# Fitting a minibinder to the surface of YbgC

The surface we are looking at has three parts: an exposed β-strand edge, a helix lying beside it, and a loop off to one side. It belongs to the acyl-CoA thioester hydrolase YbgC, and we cover it with a 93-residue minibinder. Every structure and outcome here is a computed prediction, and none comes from an experiment.

Here is the target: MANKFEFQIRVYIEDTDAGGIVYHANHIRYMERTRTEWLRASGVDHYWHQEDYNFVVHKISLKYSRPILMDDLITVTASVVSCKATSFVLQQNIYRGEIMLASGEVELACISSEMKPRRLPDEIRDLIRKELDQD

And here is the starting binder: SRRLKMEEYEAIVKYKLNGKEHDVPVNIIFEETEDGSVSVVFEVSLYGPGEPVPKLVADNFFNLSDEQKEELSKEPGFLELPDNVKLIQLRKN

Modelled complex:
């Protein structure tokens, strides 16, 4: 499995309901945290948040197969699926050990301060294209 | 697996950023299957502030009862959230 980034997260009680099950919205937070760490590990995280542009989730498709539980040590992945001029798509999965708990396809779009699509920053685009080409 | 439930909604998220107020339509497709899995798609019709929009919509959508969803579909309403974000409408298509 080339070019799959992995990040481990310990699930704390603050993320769970009274029964110790992670609220569905928190899966999105775990995936975002993992994207941030992916960019940090790639050395381009400073291009993620700039005054004149920002990245937003344009579309996210999620499948919840099994609950994430309090005190789980989960592995969240990020791998590049595709790249366009103003957006790119990641596959992000959440595991407990070898068991897939949830999966998502996340389309991220680069937008201007006027909330209009704009071209990906060169360094981000180059990272994404490099990861696509390694397969 | 056989689909038990499929619903499509449009939510309008009102938020305030840098002194400006924005209304952001978000399309929601929810599917529940017999194997117990749940699939959801959030698609933002206009671009808005970063990651919070899908999470804030998810928090409100998954916590609404069927009766609350039906009531919001009949008369527009809103849920007020921290950080100047409101879900102001949920329409079932």
């Amino acid at each position: 499995m080339a070019n799959k980034f992995e990040f481990q997260i310990r699930v704390y009680i603050e993320d769970t309901d009274a029964g110790g099950i992670v609220y569905h919205a928190n899966h999105i937070r775990y995936m975002e945290r993992t994207r941030t760490e992916w960019l940090r590990a790639s050395g381009v995280d400073h291009y993620w948040h700039q005054e004149d542009y920002n990245f937003v989730v344009h579309k996210i498709s999620l499948k919840y197969s099994r609950p994430i539980l309090m005190d789980d040590l989960i592995t969240v992945t990020a791998s590049v699926v595709s790249c366009k001029a103003t957006s790119f798509v990641l596959q992000q999965n959440i595991y407990r050990g070898e068991i897939m708990l949830a999966s998502g396809e996340v389309e991220l779009a680069c937008i201007s301060s006027e909330m209009k699509p704009r071209r990906l920053p060169d360094e981000i685009r180059d990272l994404i294209r490099k990861e696509l080409d390694q397969d | 697996s056989r689909r038990l439930k499929m619903e499509e909604y449009e939510a309008i998220v009102k938020y305030k950023l840098n002194g400006k107020e924005h209304d952001v339509p978000v399309n929601i497709i929810f599917e529940e299957t017999e194997d117990g899995s749940v699939s959801v798609v959030f698609e933002v019709s206009l671009y808005g502030p970063g990651e919070p929009v899908p999470k804030l919509v998810a928090d409100n959508f998954f916590n609404l009862s069927d009766e609350q969803k039906e009531e919001l579909s009949k008369e527009p309403g809103f849920l007020e959230l921290p950080d100047n974000v409101k879900l102001i409408q949920l329409r079932k298509n």

The binder's third strand lines up with the target's edge, with Val38, Val40, Phe42 and Val44 making backbone hydrogen bonds to target Tyr64, Leu62, Ile60 and His58, respectively. Its first helix rests against the target helix, from His24 to Arg35. In the connecting loop, binder Tyr47 reaches toward target Pro117.

Each variant carries substitutions in the binder and is compared with the best design so far, which we call the reference. Substitutions carry forward only when a variant ranks higher.

## The paired strand and the helix beside it

We begin with E43Y, which ranks lower than the starting design. Binder Glu43, on the paired strand, lies against target Lys59. Tyrosine keeps that contact and adds a hydrogen bond, but binder Tyr47 trades target His58 and Ala109 for Met115. The cost may lie in that rearrangement, or in removing a negative charge beside a lysine.

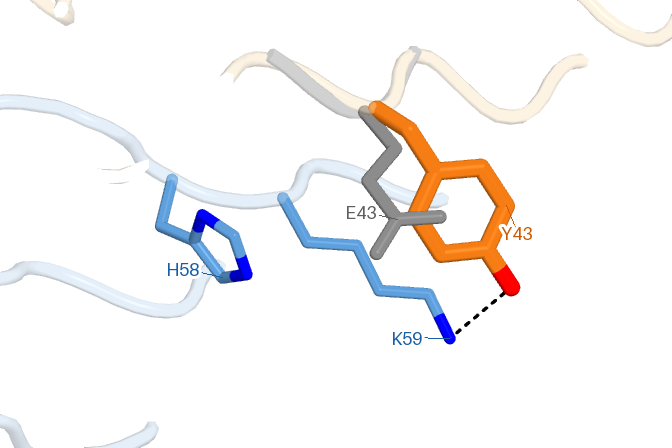
E43Y beside target His58 and Lys59, with the old side chain gray, the new one orange and target residues blue. These views use one predicted model apiece and draw its polar contacts as dashes; the discussion ignores those that don't recur across predictions.

Over on the helix, D59G is predicted to be very harmful. Binder Asp59 touches target Ala25, whereas the glycine variant cannot be placed reliably on the target. One small contact seems too little to explain this, so we might suspect that glycine's flexibility weakens the helix.

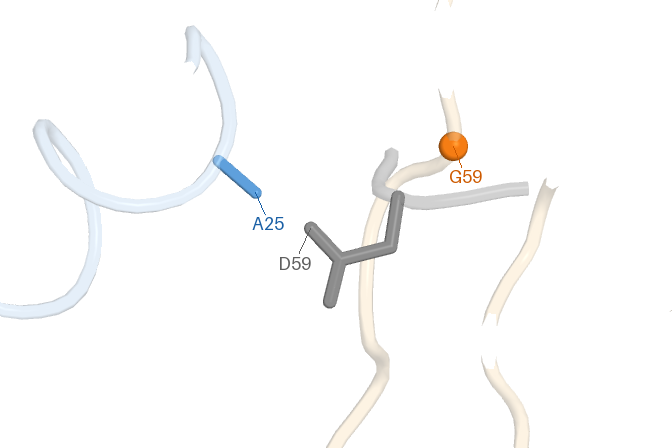
D59G near target Ala25, with the variant laid onto the earlier design's pose.

P49F, in the connecting loop, ranks higher and becomes the reference. The proline only grazes target Val56, and the phenylalanine finds no consistent partner. Two contacts made by the binder helix also drop away, so the contacts do not explain the gain.

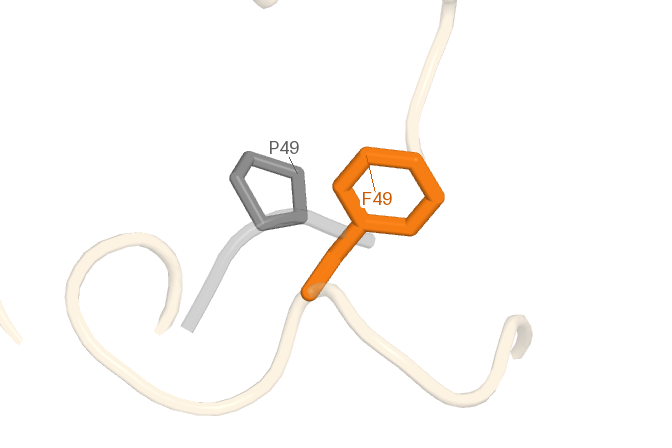
P49F, with the old binder laid onto the new pose and no target residue close enough to draw.

Back on the helix, D59P ranks far lower. In our current reference, binder Asp59 forms a salt bridge with target Arg29; with proline, no dependable complex emerges. Proline lacks the backbone NH that helical hydrogen bonding needs, so a disrupted helix is again plausible.

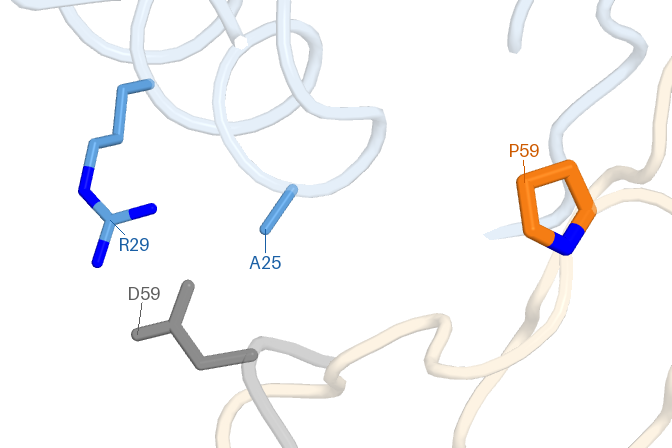
D59P near target Ala25 and Arg29, overlaid on the earlier design's pose.

V38T is predicted to be harmless, ranking about level, and the reference stays. Both residues hydrogen bond to target Tyr64 through the backbone. Threonine is β-branched like valine, which probably lets it serve equally well in the strand.

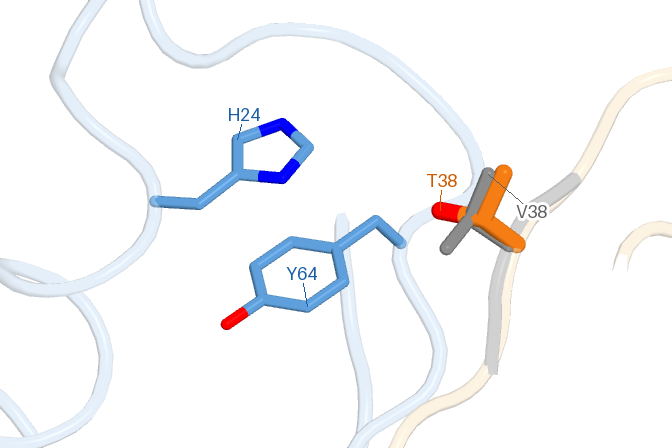
V38T with target His24 and Tyr64.

Together, A58S and D59N are predicted to be very harmful. In the reference, binder Ala58 brushes target Ala25 and Ile28, next to the salt bridge with target Arg29. The variant has no trustworthy placement. Both new residues are relatively poor helix formers, but we cannot divide the blame between them.

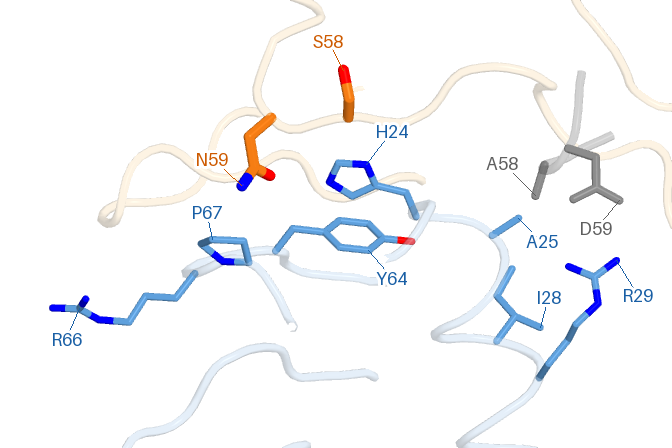
A58S and D59N on the earlier design's pose, with target residues including Ala25, Ile28 and Arg29.

Another pair, E43D with F62L, ranks lower. Binder Asp43 still meets target Lys59, and binder Leu62 still meets target His24 and Tyr64, although the salt bridge to target Arg29 disappears. The smaller side chains may fit the same partners less well, and either substitution could be responsible.

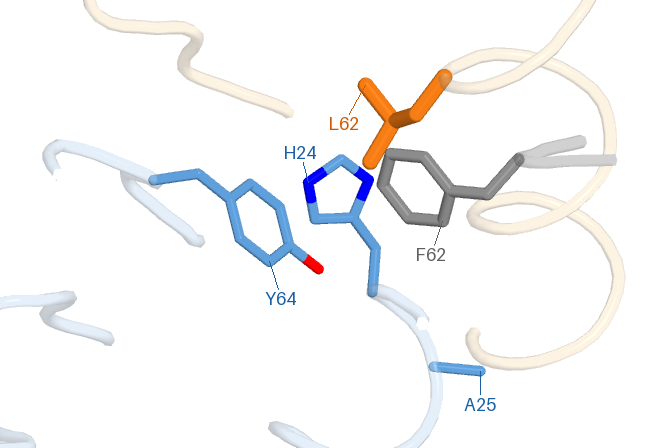
F62L among target His24, Ala25 and Tyr64.

## The start of the binder helix and the patch around target Met115

P54I is predicted to be very helpful, and it joins P49F in the reference. Where proline barely reaches target Val57, isoleucine sits against target Ile60. Nearby, binder Glu51 gains contacts with target Ile28 and Ile60, plus a backbone hydrogen bond to target Val57. Some contacts go: binder Phe42 leaves target Ile60, and target His58 loses a hydrogen bond from binder Val44 and its contact with binder Tyr47. A reasonable reading is that a larger hydrophobic side chain, free of proline's backbone constraint, seats this end of the helix better.

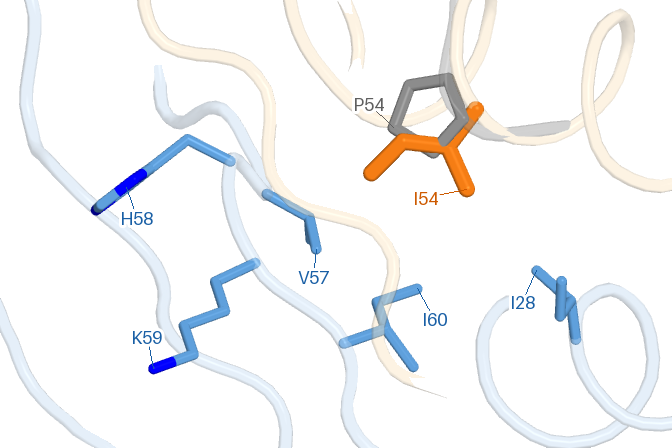
P54I with target Ile28 and the strand from Val57 to Ile60.

With F49S, the design ranks far lower. Binder Phe49 now rests on target Met115 in the reference, and the serine variant finds no convincing position. Since phenylalanine also outranks proline, this loop position seems to benefit from a sizeable hydrophobic group.

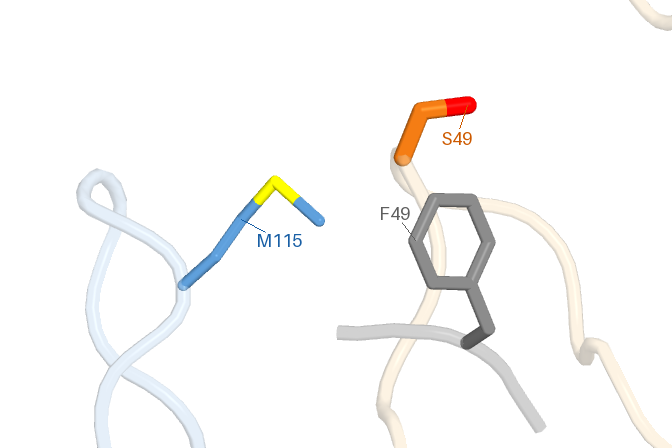
F49S near target Met115, superimposed on the earlier design's pose.

L17F, on the binder's first strand, ranks about the same and is not kept. Leucine and phenylalanine both contact target Met115, whose flexible, nonpolar side chain can presumably accommodate either.

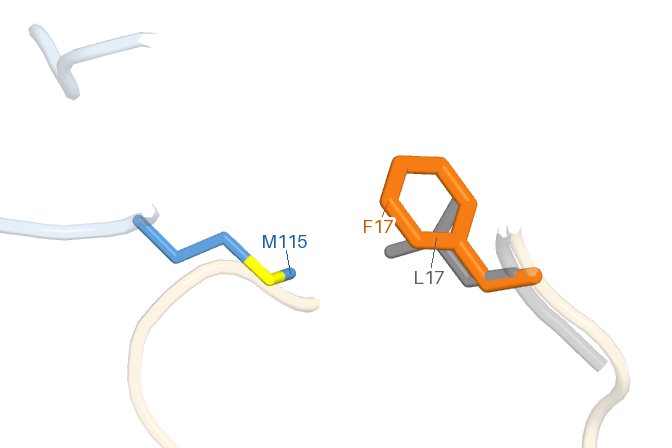
L17F beside target Met115.

The combination of E51K and I54L is predicted to be harmful. Binder Glu51 has a salt bridge to target Arg35, though it sits close to the like-charged target Glu32. Lysine pairs with that glutamate instead, giving up the arginine, the backbone bond to target Val57 and the nonpolar contacts. Binder Leu54 touches target Ile28 and Val57 as well as Ile60, while binder Phe49 and Lys55 lose target Met115 and Arg29, respectively. The losses may outweigh the gains, but neither substitution is tested alone.

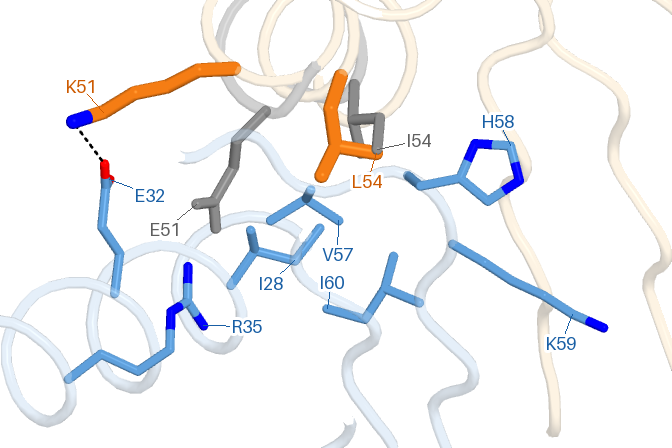
E51K and I54L with target residues including Ile28, Glu32, Arg35, Val57 and Ile60.

E51M is predicted to be harmless, leaving the reference unchanged. Methionine keeps contact with target Ile28, Glu32 and Val57 without the salt bridge or the backbone bond, so neither appears essential. Nonpolar packing and relief from the repulsion with target Glu32 may compensate.

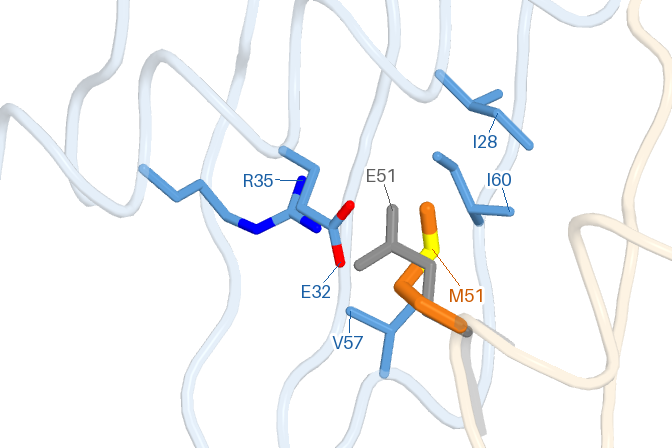
E51M among target Ile28, Glu32, Arg35, Val57 and Ile60.

Returning to the loop, F49W ranks lower. Tryptophan contacts target Met115 just as phenylalanine does, while target Ile60 exchanges binder Glu51 for binder Phe42. The contacts give no clear cause, though the larger ring may be more than this loop comfortably holds.

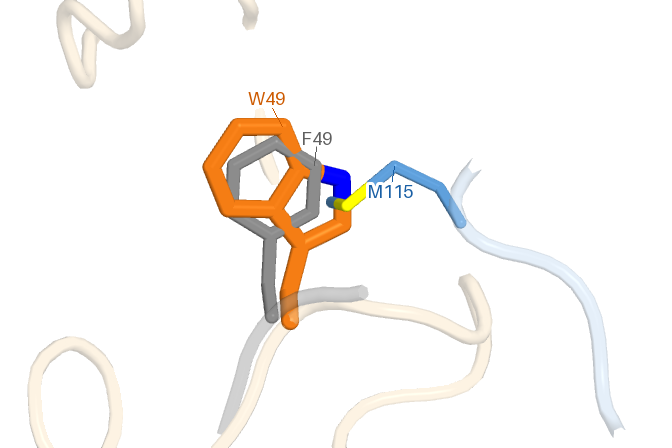
F49W next to target Met115.

## Along the binder's helix, loop and sheet

D59L ranks about level with the reference and is not carried forward. The salt bridge to target Arg29 goes, and leucine only skims target Ala25. Compare glycine and proline at this position: all three remove the charge, but only leucine is a good helix former. That suggests the helix matters more here than the salt bridge.

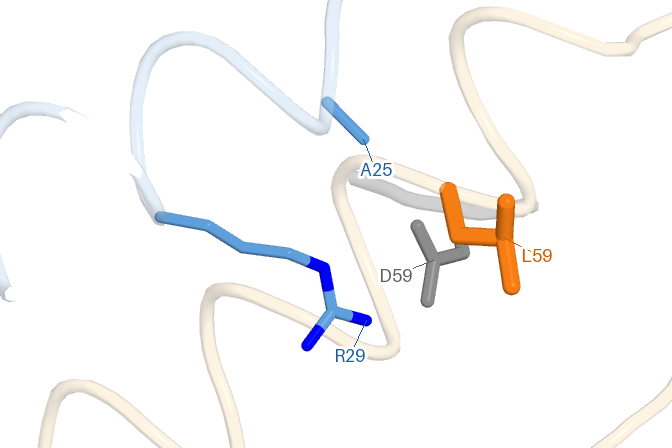
D59L with target Ala25 and Arg29.

G50D, just before the binder helix, is predicted to be harmful. Aspartate makes fuller contact with target Val56 than glycine does, but neighbouring binder Glu51 loses its backbone bond to target Val57 and its contact with target Ile60. Glycine may allow a turn or a close approach that aspartate hinders.

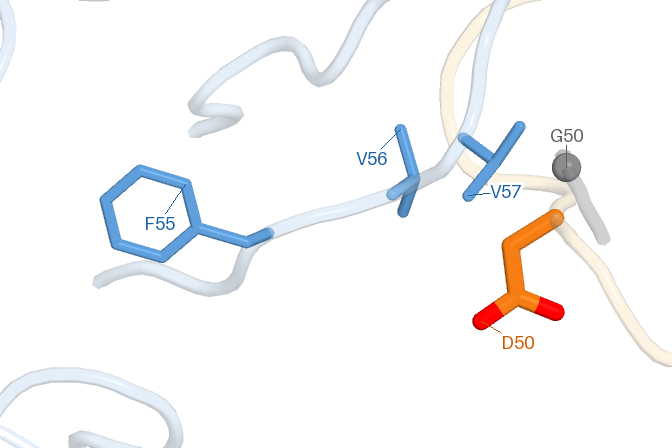
G50D beside target Phe55, Val56 and Val57.

T33Y with V38T ranks higher, and both enter the reference. Binder position 33, on the second strand, has no lasting target contact before or after, and position 38 keeps its backbone bond to target Tyr64. Elsewhere, binder Ile54 gains target Val57 and binder Phe42 loses target Leu62. The earlier neutral result for V38T hints at a role for the tyrosine, but it comes from a different reference, and the contacts leave the gain unexplained.

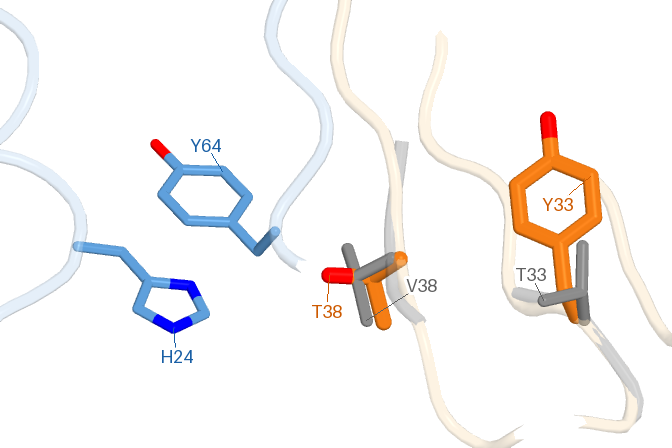
T33Y and V38T, with target His24 and Tyr64.

S39W with Y47L is predicted to be very harmful. On the paired strand, serine touches target Lys63, and tryptophan adds target Leu62. In the loop, tyrosine lies on target Pro117, whereas leucine meets target Met115. The whole binder shifts, losing contacts from its Val40, Glu51 and Phe62 to target Leu62, Ile28 and Ala25, respectively. Either the added bulk or the missing tyrosine ring could drive that movement.

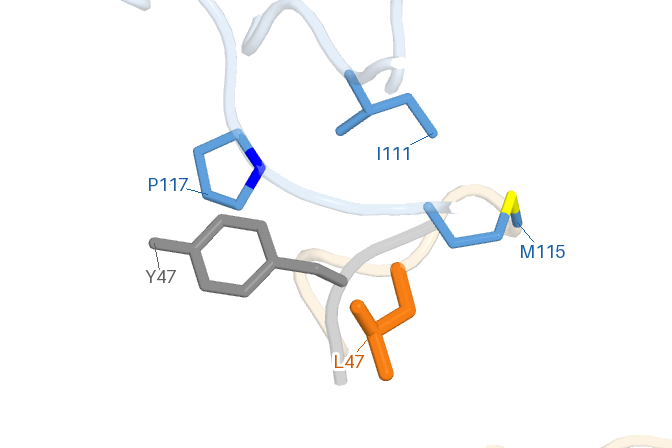
Y47L near target Ile111, Met115 and Pro117.

## The whole interface

The best design of the series carries T33Y, V38T, P49F and P54I. It ranks far higher than the start, and its interface is predicted with confidence.

Its sequence is: SRRLKMEEYEAIVKYKLNGKEHDVPVNIIFEEYEDGSTSVVFEVSLYGFGEPVIKLVADNFFNLSDEQKEELSKEPGFLELPDNVKLIQLRKN

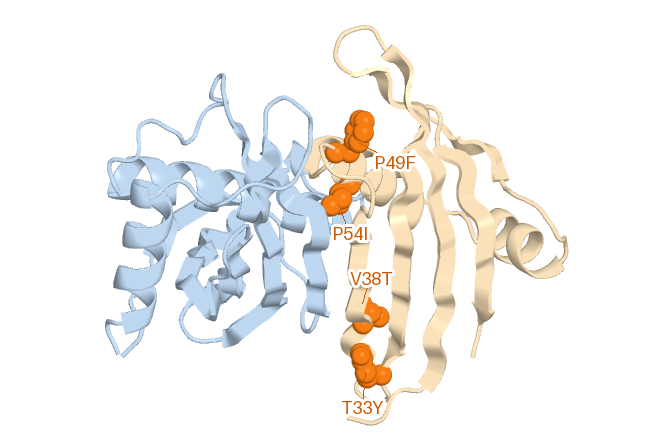
The final complex, with the target pale blue, the binder pale orange and the side chains that differ from the start as orange spheres.

So what does this surface want from a binder? The predictions favor a strand that pairs through binder positions 38, 40, 42 and 44 with the target edge from Tyr64 to His58. Valine or threonine serves at 38, and glutamate is the best supported choice at 43, beside target Lys59.

Toward the target loop, they favor leucine or phenylalanine at binder position 17 and phenylalanine at 49, both against target Met115, with glycine preferred over aspartate at 50. The best design also retains binder Tyr47 on target Pro117 and, on the helix, binder Phe62 against target His24 and Tyr64, although each is changed only as part of a pair.

In the binder helix, they favor isoleucine at 54, against target Val57 and Ile60, and glutamate or methionine at 51, reaching target Ile28. Binder position 59 accepts aspartate or leucine, so its salt bridge appears optional. What the predictions warn against most clearly is glycine or proline at 59 and a small polar residue such as serine at 49, along with the pairs A58S with D59N and S39W with Y47L.